# Designing a nanobody against a probable molybdenum cofactor guanylyltransferase

The target is a probable molybdenum cofactor guanylyltransferase from an Anaerolineae bacterium.

Target sequence: MPDVSCAVLAGGASSRFGRDKALVQLGGQTLIQRVVERLGKVSDDVLIVGNRLERFAGMEVRLVEDMVQGAGALGGVYTAVQACRHRRVLCVACDMPFLDLNLIRYMFLISPGYDVVMPYVRGEAEPLHAIYSKTCAAAIKAALDAGERRIISFLGQVRVRDVREDEIRILDPNLRSFFNLNVPGDLARMEAILEEQKAEA

Starting nanobody, numbered sequentially along the chain: QVKLEESGGGLVQAGRSLRLSCAASEHLSSMAFMGWFRQAPGKERESVAVIIVLGGLISYADSVKGRFTISRDNAKKTLYLQMNSLKPEDTAVYYCAAVLKSNPKRASWGQGTQVTVSS

All structures and binding outcomes here are computed predictions rather than measurements.

## Trial 1

Is the replacement K105→F, in the binder's CDR3, predicted to help or harm binding?

It helps greatly, and this variant becomes the incumbent, the best design so far. The lysine packed only against target K41. Phenylalanine rests against target P2, K41 and V42 and makes a backbone-to-backbone hydrogen bond with M1, while binder E44 gains a hydrogen bond to the backbone of target G113. The ring probably suits this nonpolar patch better than a positive charge beside another lysine.

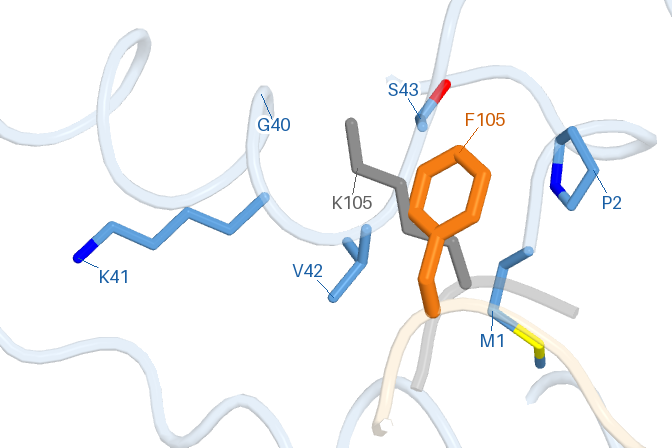
K105→F beside target M1, P2, K41 and V42, with the old side chain gray, the new one orange and target residues blue. Here and below, any dashes link polar atoms that lie close in one sampled model; the discussion ignores those that don't recur across predictions.

## Trial 2

How does a variant with I52→V and S59→L in CDR2 and P104→E in CDR3 stack up against the incumbent on predicted binding?

It falls far behind. In the incumbent, I52 packs against target Y106, I170 and L171, S59 hydrogen-bonds to Y106, and P104 holds target R105 through packing and a backbone hydrogen bond. The variant cannot be placed reliably on the target, so the responsible replacement is unknown.

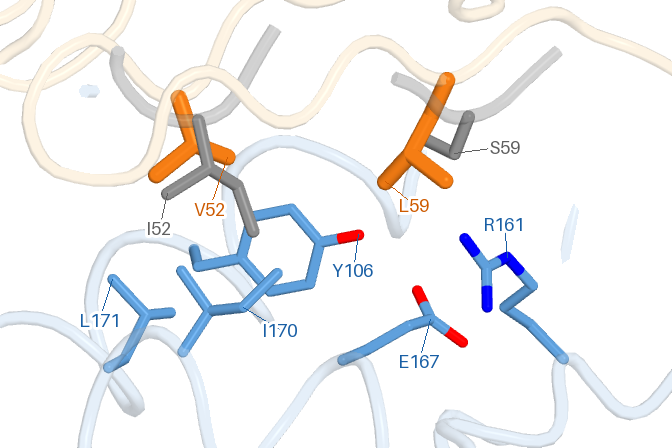
I52→V and S59→L with target Y106, R161, I170 and L171.

## Trial 3

What do L57→E and S59→N in CDR2, together with F105→M, do to predicted affinity?

They lower it sharply. L57 lay against target D166 and E167, and glutamate brings a like charge close to D166. N59 preserves the hydrogen bond to target Y106. M105 keeps target K41 and gains a backbone hydrogen bond to target R105, but loses M1, P2 and V42. Repulsion and reduced packing may both contribute.

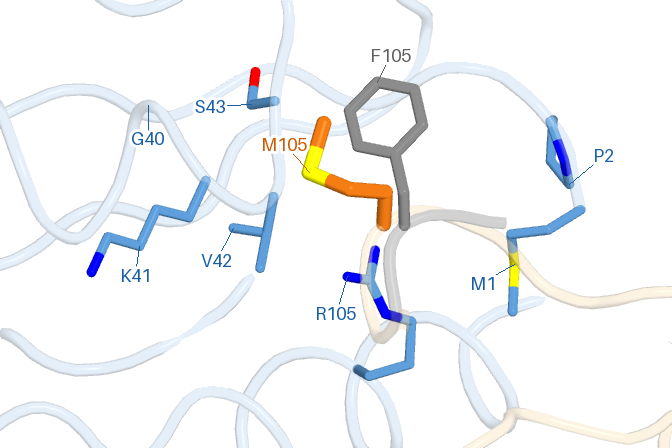
F105→M with target M1, P2, K41, V42 and R105.

## Trial 4

How does F33→W, in CDR1, alter the modelled interaction with the target?

The interaction is greatly diminished. F33 nestles among target N102, R105, Y106, L109 and L171, whereas tryptophan retains only L109. Binder S59 and E44 also lose hydrogen bonds. The double ring appears too bulky for the space between these helical residues.

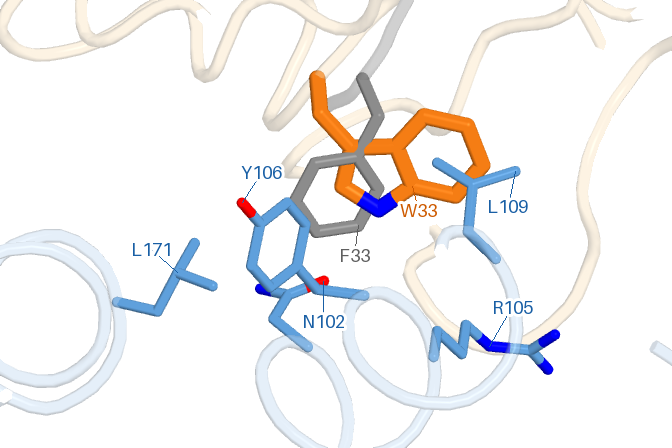
F33→W with target N102, R105, Y106, L109 and L171.

## Trial 5

Is a variant with G56→M in CDR2 and F105→V and R106→M in CDR3 predicted to bind less well than the incumbent?

Yes, less well. Binder G56 only grazed target I170, and binder R106 only brushed M1 and P2; neither methionine finds a lasting contact. V105 gives up the phenylalanine's contacts and merely skims target R105. That loss is a plausible cause, though this combination cannot isolate it.

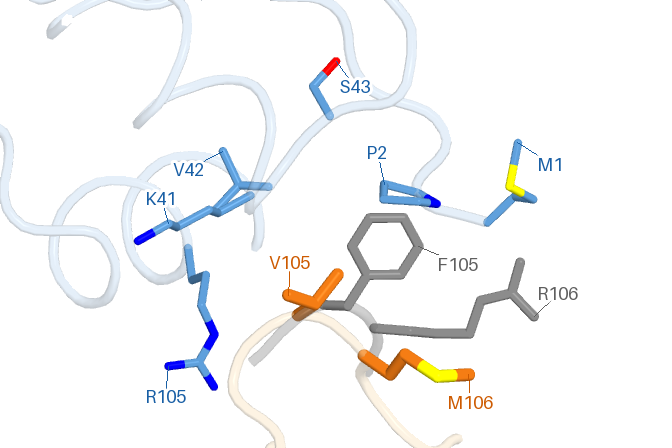
F105→V and R106→M with target M1, P2, K41, V42 and R105.

## Trial 6

Are F33→L, L54→I in CDR2 and P104→I together expected to help or harm binding?

They harm it severely. L33 keeps target R105, Y106 and L109 but no longer reaches N102 or L171. Position 54 just grazes target I170 either way. I104 retains the backbone hydrogen bond to target R105, but packs against L101 instead. Losing the aromatic ring or the proline's rigidity could each matter.

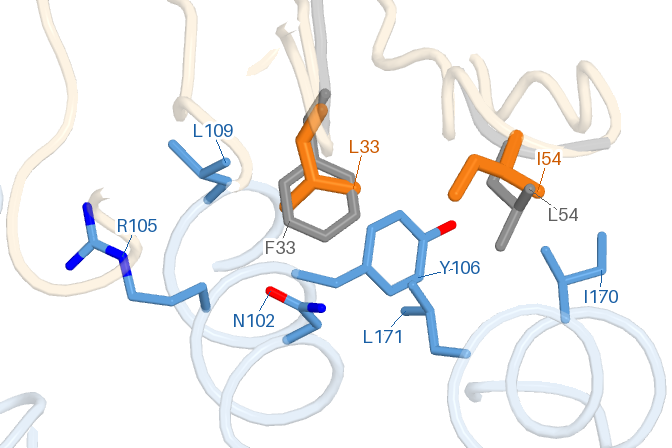
F33→L and L54→I with target R105, Y106, L109, I170 and L171.

## Trial 7

Where does the binder's R106→K variant stand against the incumbent on predicted binding?

It is roughly level, and the incumbent stays. Arginine made only glancing contact with target M1 and P2, and lysine makes none that persists. Exchanging positive side chains at the edge of the interface seems to cost little.

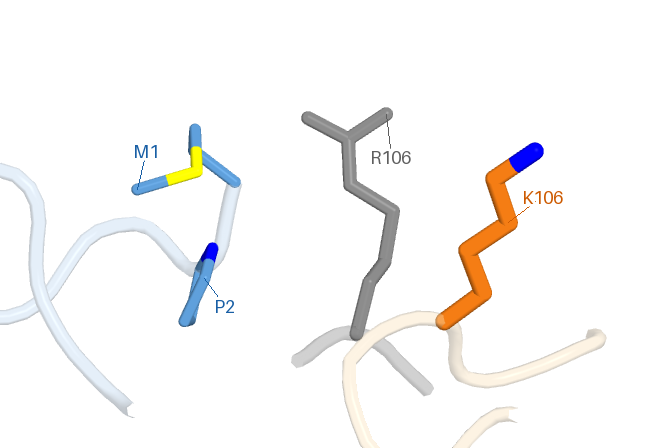
R106→K near target M1 and P2.

## Trial 8

What does I52→F do to computed affinity?

It leaves it essentially unchanged, so I52 is retained. Phenylalanine packs against the same target residues, Y106, I170 and L171. Binder F33 loses target N102 and L171, while binder A32, S47 and P104 gain contacts with target N102, I110 and V42, respectively. This hydrophobic patch apparently accepts a larger group, with gains and losses balancing.

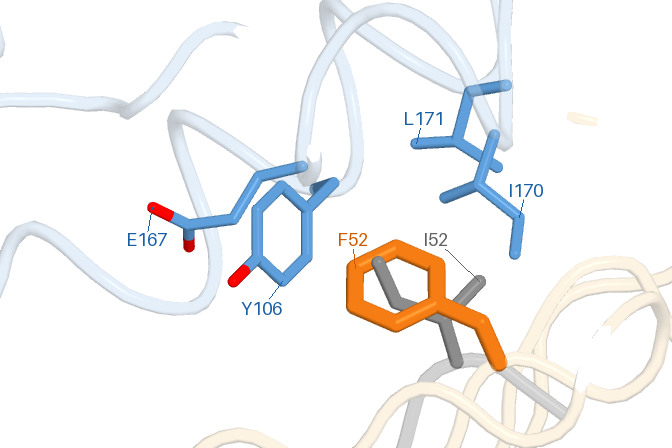
I52→F with target Y106, E167, I170 and L171.

## Trial 9

How do I52→L, L57→S and R106→L in the binder alter the predicted interaction?

The interaction is much diminished. L52 keeps target Y106 and I170 but trades L171 for E167. S57 hydrogen-bonds to target D166 in place of leucine's packing on D166 and E167, and binder L106 has no stable contact. The new hydrogen bond may be poor compensation for lost packing, although no replacement can be singled out.

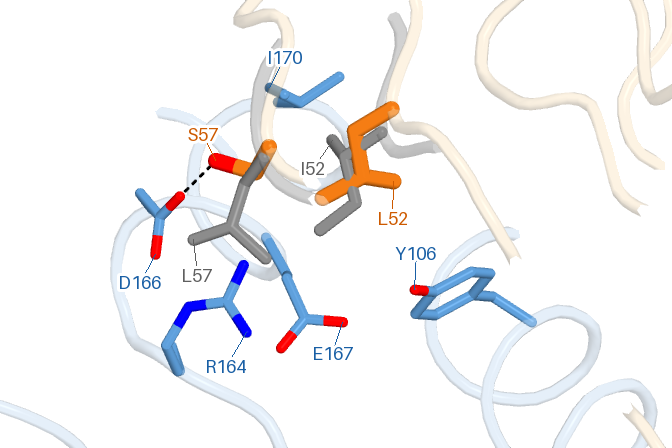
I52→L and L57→S with target Y106, D166, E167 and I170, the old binder superimposed on the new pose.

## Trial 10

Is a variant combining V50→F in CDR2 with L57→H and F105→M expected to bind less well than the incumbent?

Yes, far less well. V50 normally sits against target Y106 and I110, L57 against D166 and E167, and F105 against P2, K41 and V42. Crowding at position 50 is conceivable, but no dependable binding arrangement emerges, so there are no new contacts to explain the result.

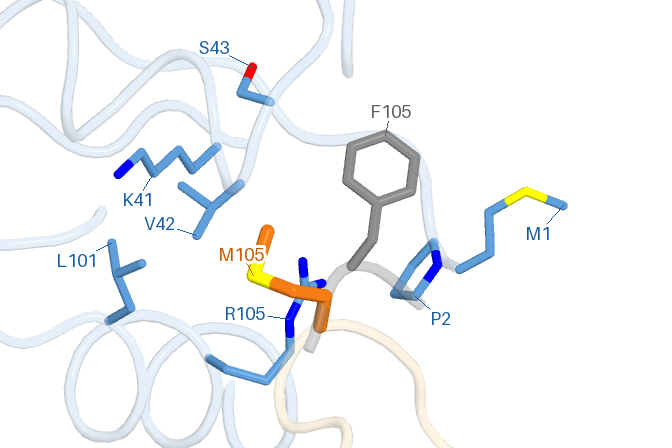
F105→M with target M1, P2, K41 and V42.

## Trial 11

Does S59→Y help or harm modelled binding?

It harms it. Serine hydrogen-bonded to target Y106, whereas tyrosine bonds to target Y114 and packs against R161. Binder I52 and W109 gain contacts, while F33 loses target N102. The new contacts look reasonable and do not clearly explain the decline.

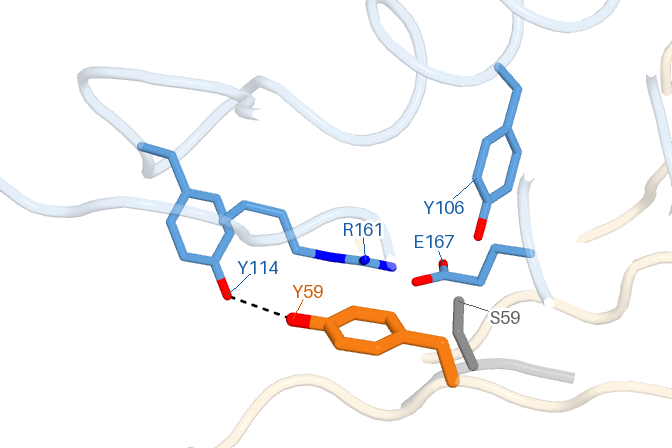
S59→Y with target Y106, Y114 and R161.

## Trial 12

How does a variant with V50→I, I52→L and L57→K compare with the incumbent on predicted binding?

It trails by a wide margin. K57 keeps leucine's contacts, adds target I170 and forms a salt bridge with D166, and L52 adds target E167 to isoleucine's contacts. However, I50 loses target I110, and binder F33 loses N102 and L171. Disturbed central packing may outweigh the favorable charge pair.

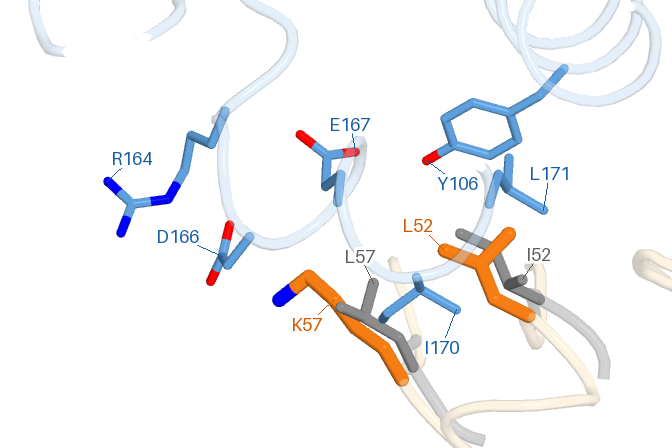
I52→L and L57→K with target Y106, D166, E167, I170 and L171.

## Trial 13

What do F33→W, I52→V and L57→M do to expected affinity?

They lower it steeply. The original side chains span the target surface from N102 and L109 across to D166 and L171, and the variant settles into no trustworthy pose. F33→W was already very unfavorable alone, so it may suffice as an explanation.

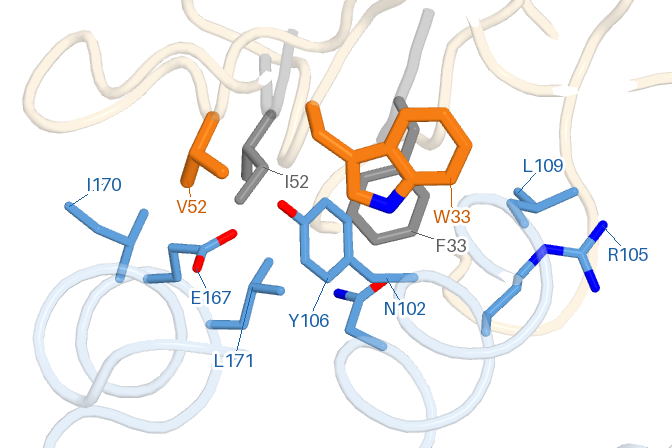
F33→W and I52→V with target N102, Y106, L109, I170 and L171.

## Trial 14

How does I52→V on its own alter the computed interaction?

The interaction is greatly diminished. Valine keeps target Y106 but loses I170 and L171. Binder L57 moves from target D166 to Y106, and binder E44 loses P112 and G113. One carbon shorter than isoleucine, valine is probably too small to fill this patch, which may also have contributed in trials 2 and 13.

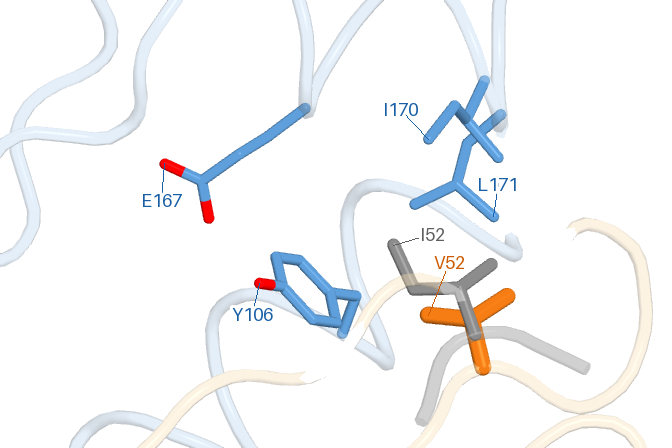
I52→V with target Y106, E167, I170 and L171.

## Trial 15

Is a variant with F33→A and M34→I in CDR1, plus F105→K, predicted to bind less well than the incumbent?

Yes, less well. A33 retains only target Y106, and position 34 has no regular contact before or after. K105 packs against target K41 and V42 but loses M1 and P2, while binder R106 gains a salt bridge with target D3. Removing both rings is the likely cost, consistent with lysine's poorer showing in trial 1.

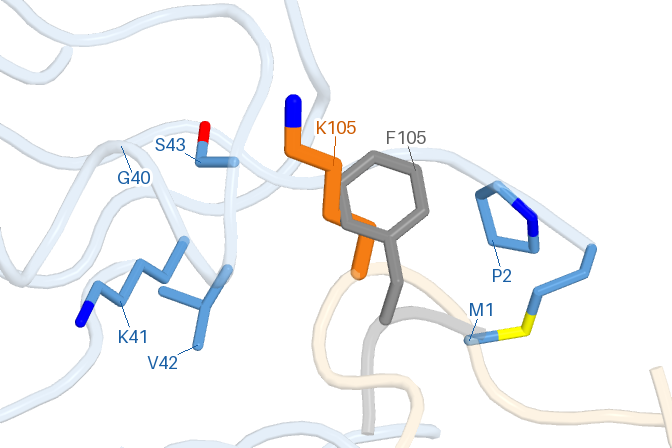
F105→K with target M1, P2, K41 and V42.

## Trial 16

Are A32→V in CDR1, I52→L and V99→Y in CDR3 together predicted to help or harm binding?

They help, and this variant becomes the incumbent. Position 32 shifts its light touch from target R105 to N102. L52 keeps only L171 of isoleucine's partners, and Y99 packs against target L109, as valine did. Nearby, binder S47 gains target I110, V50 gains L109, and L57 gains Y106 while leaving D166. A better overall hydrophobic fit is plausible, but no single replacement earns the credit, and L52 also appeared in two much poorer variants.

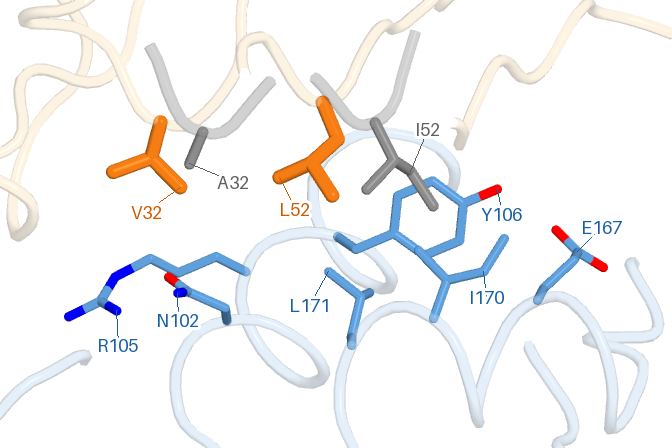
I52→L and A32→V with target N102, R105, Y106, I170 and L171.

## Trial 17

How does the V50→Q variant stack up against the incumbent on predicted binding?

It lands far behind. V50 packed against target Y106, L109 and I110. Glutamine keeps only Y106, adding a hydrogen bond to it, and the binder shifts position. L52 gains contacts, but F33 loses target N102 and L171, and S47 loses I110. A longer, polar side chain seems ill suited to this snug hydrophobic spot.

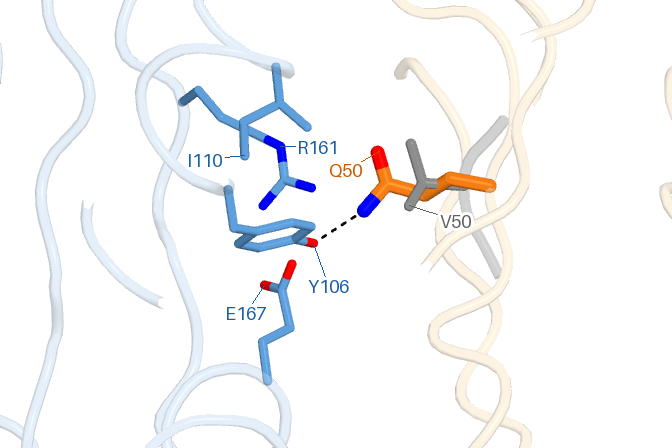
V50→Q with target Y106, I110, R161 and E167, the old binder superimposed on the new pose.

## The best design

The best design comes from trial 16 and carries A32→V, I52→L, V99→Y and K105→F. Its interface is modelled with confidence, and it is predicted to bind far better than the starting nanobody.

Final sequence: QVKLEESGGGLVQAGRSLRLSCAASEHLSSMVFMGWFRQAPGKERESVAVILVLGGLISYADSVKGRFTISRDNAKKTLYLQMNSLKPEDTAVYYCAAYLKSNPFRASWGQGTQVTVSS

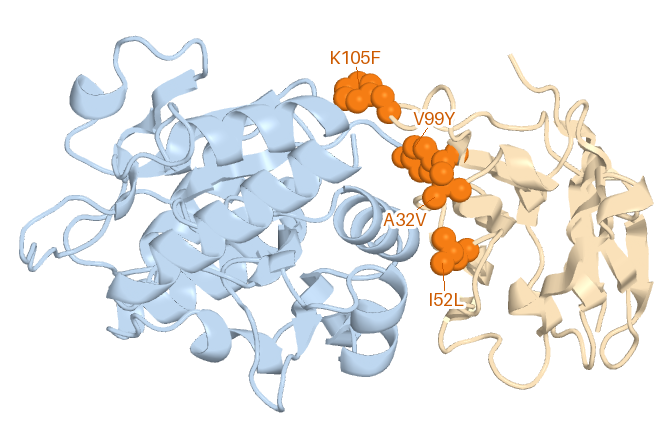
The whole final complex, with the target pale blue, the binder pale orange and side chains that differ from the start as orange spheres.

## What this target wants from a binder

The predictions favor close hydrophobic packing on the target's helical residues Y106, L109, I110 and L171. Binder position 33 does best with phenylalanine and position 50 with compact, nonpolar valine. Position 52 needs a hydrophobic side chain larger than valine: isoleucine and phenylalanine perform alike, and leucine works alongside V32 and Y99. Binder F37 and Y99 help cover target L109. Leucine stays at 57, although its alternatives were tried only in combinations.

The clearest predicted gain comes from phenylalanine at binder position 105, against target K41 and V42. Around this core, the best model has binder P104 against target R105, S59 hydrogen-bonded to target R161, and salt bridges from binder E44 to target R87 and R88 and from binder R106 to target D3.

The predictions argue against tryptophan at binder position 33, glutamine at 50, valine at 52 and tyrosine at 59, and more tentatively against a negative charge near target D166. They also discourage giving up central packing for an extra hydrogen bond or salt bridge.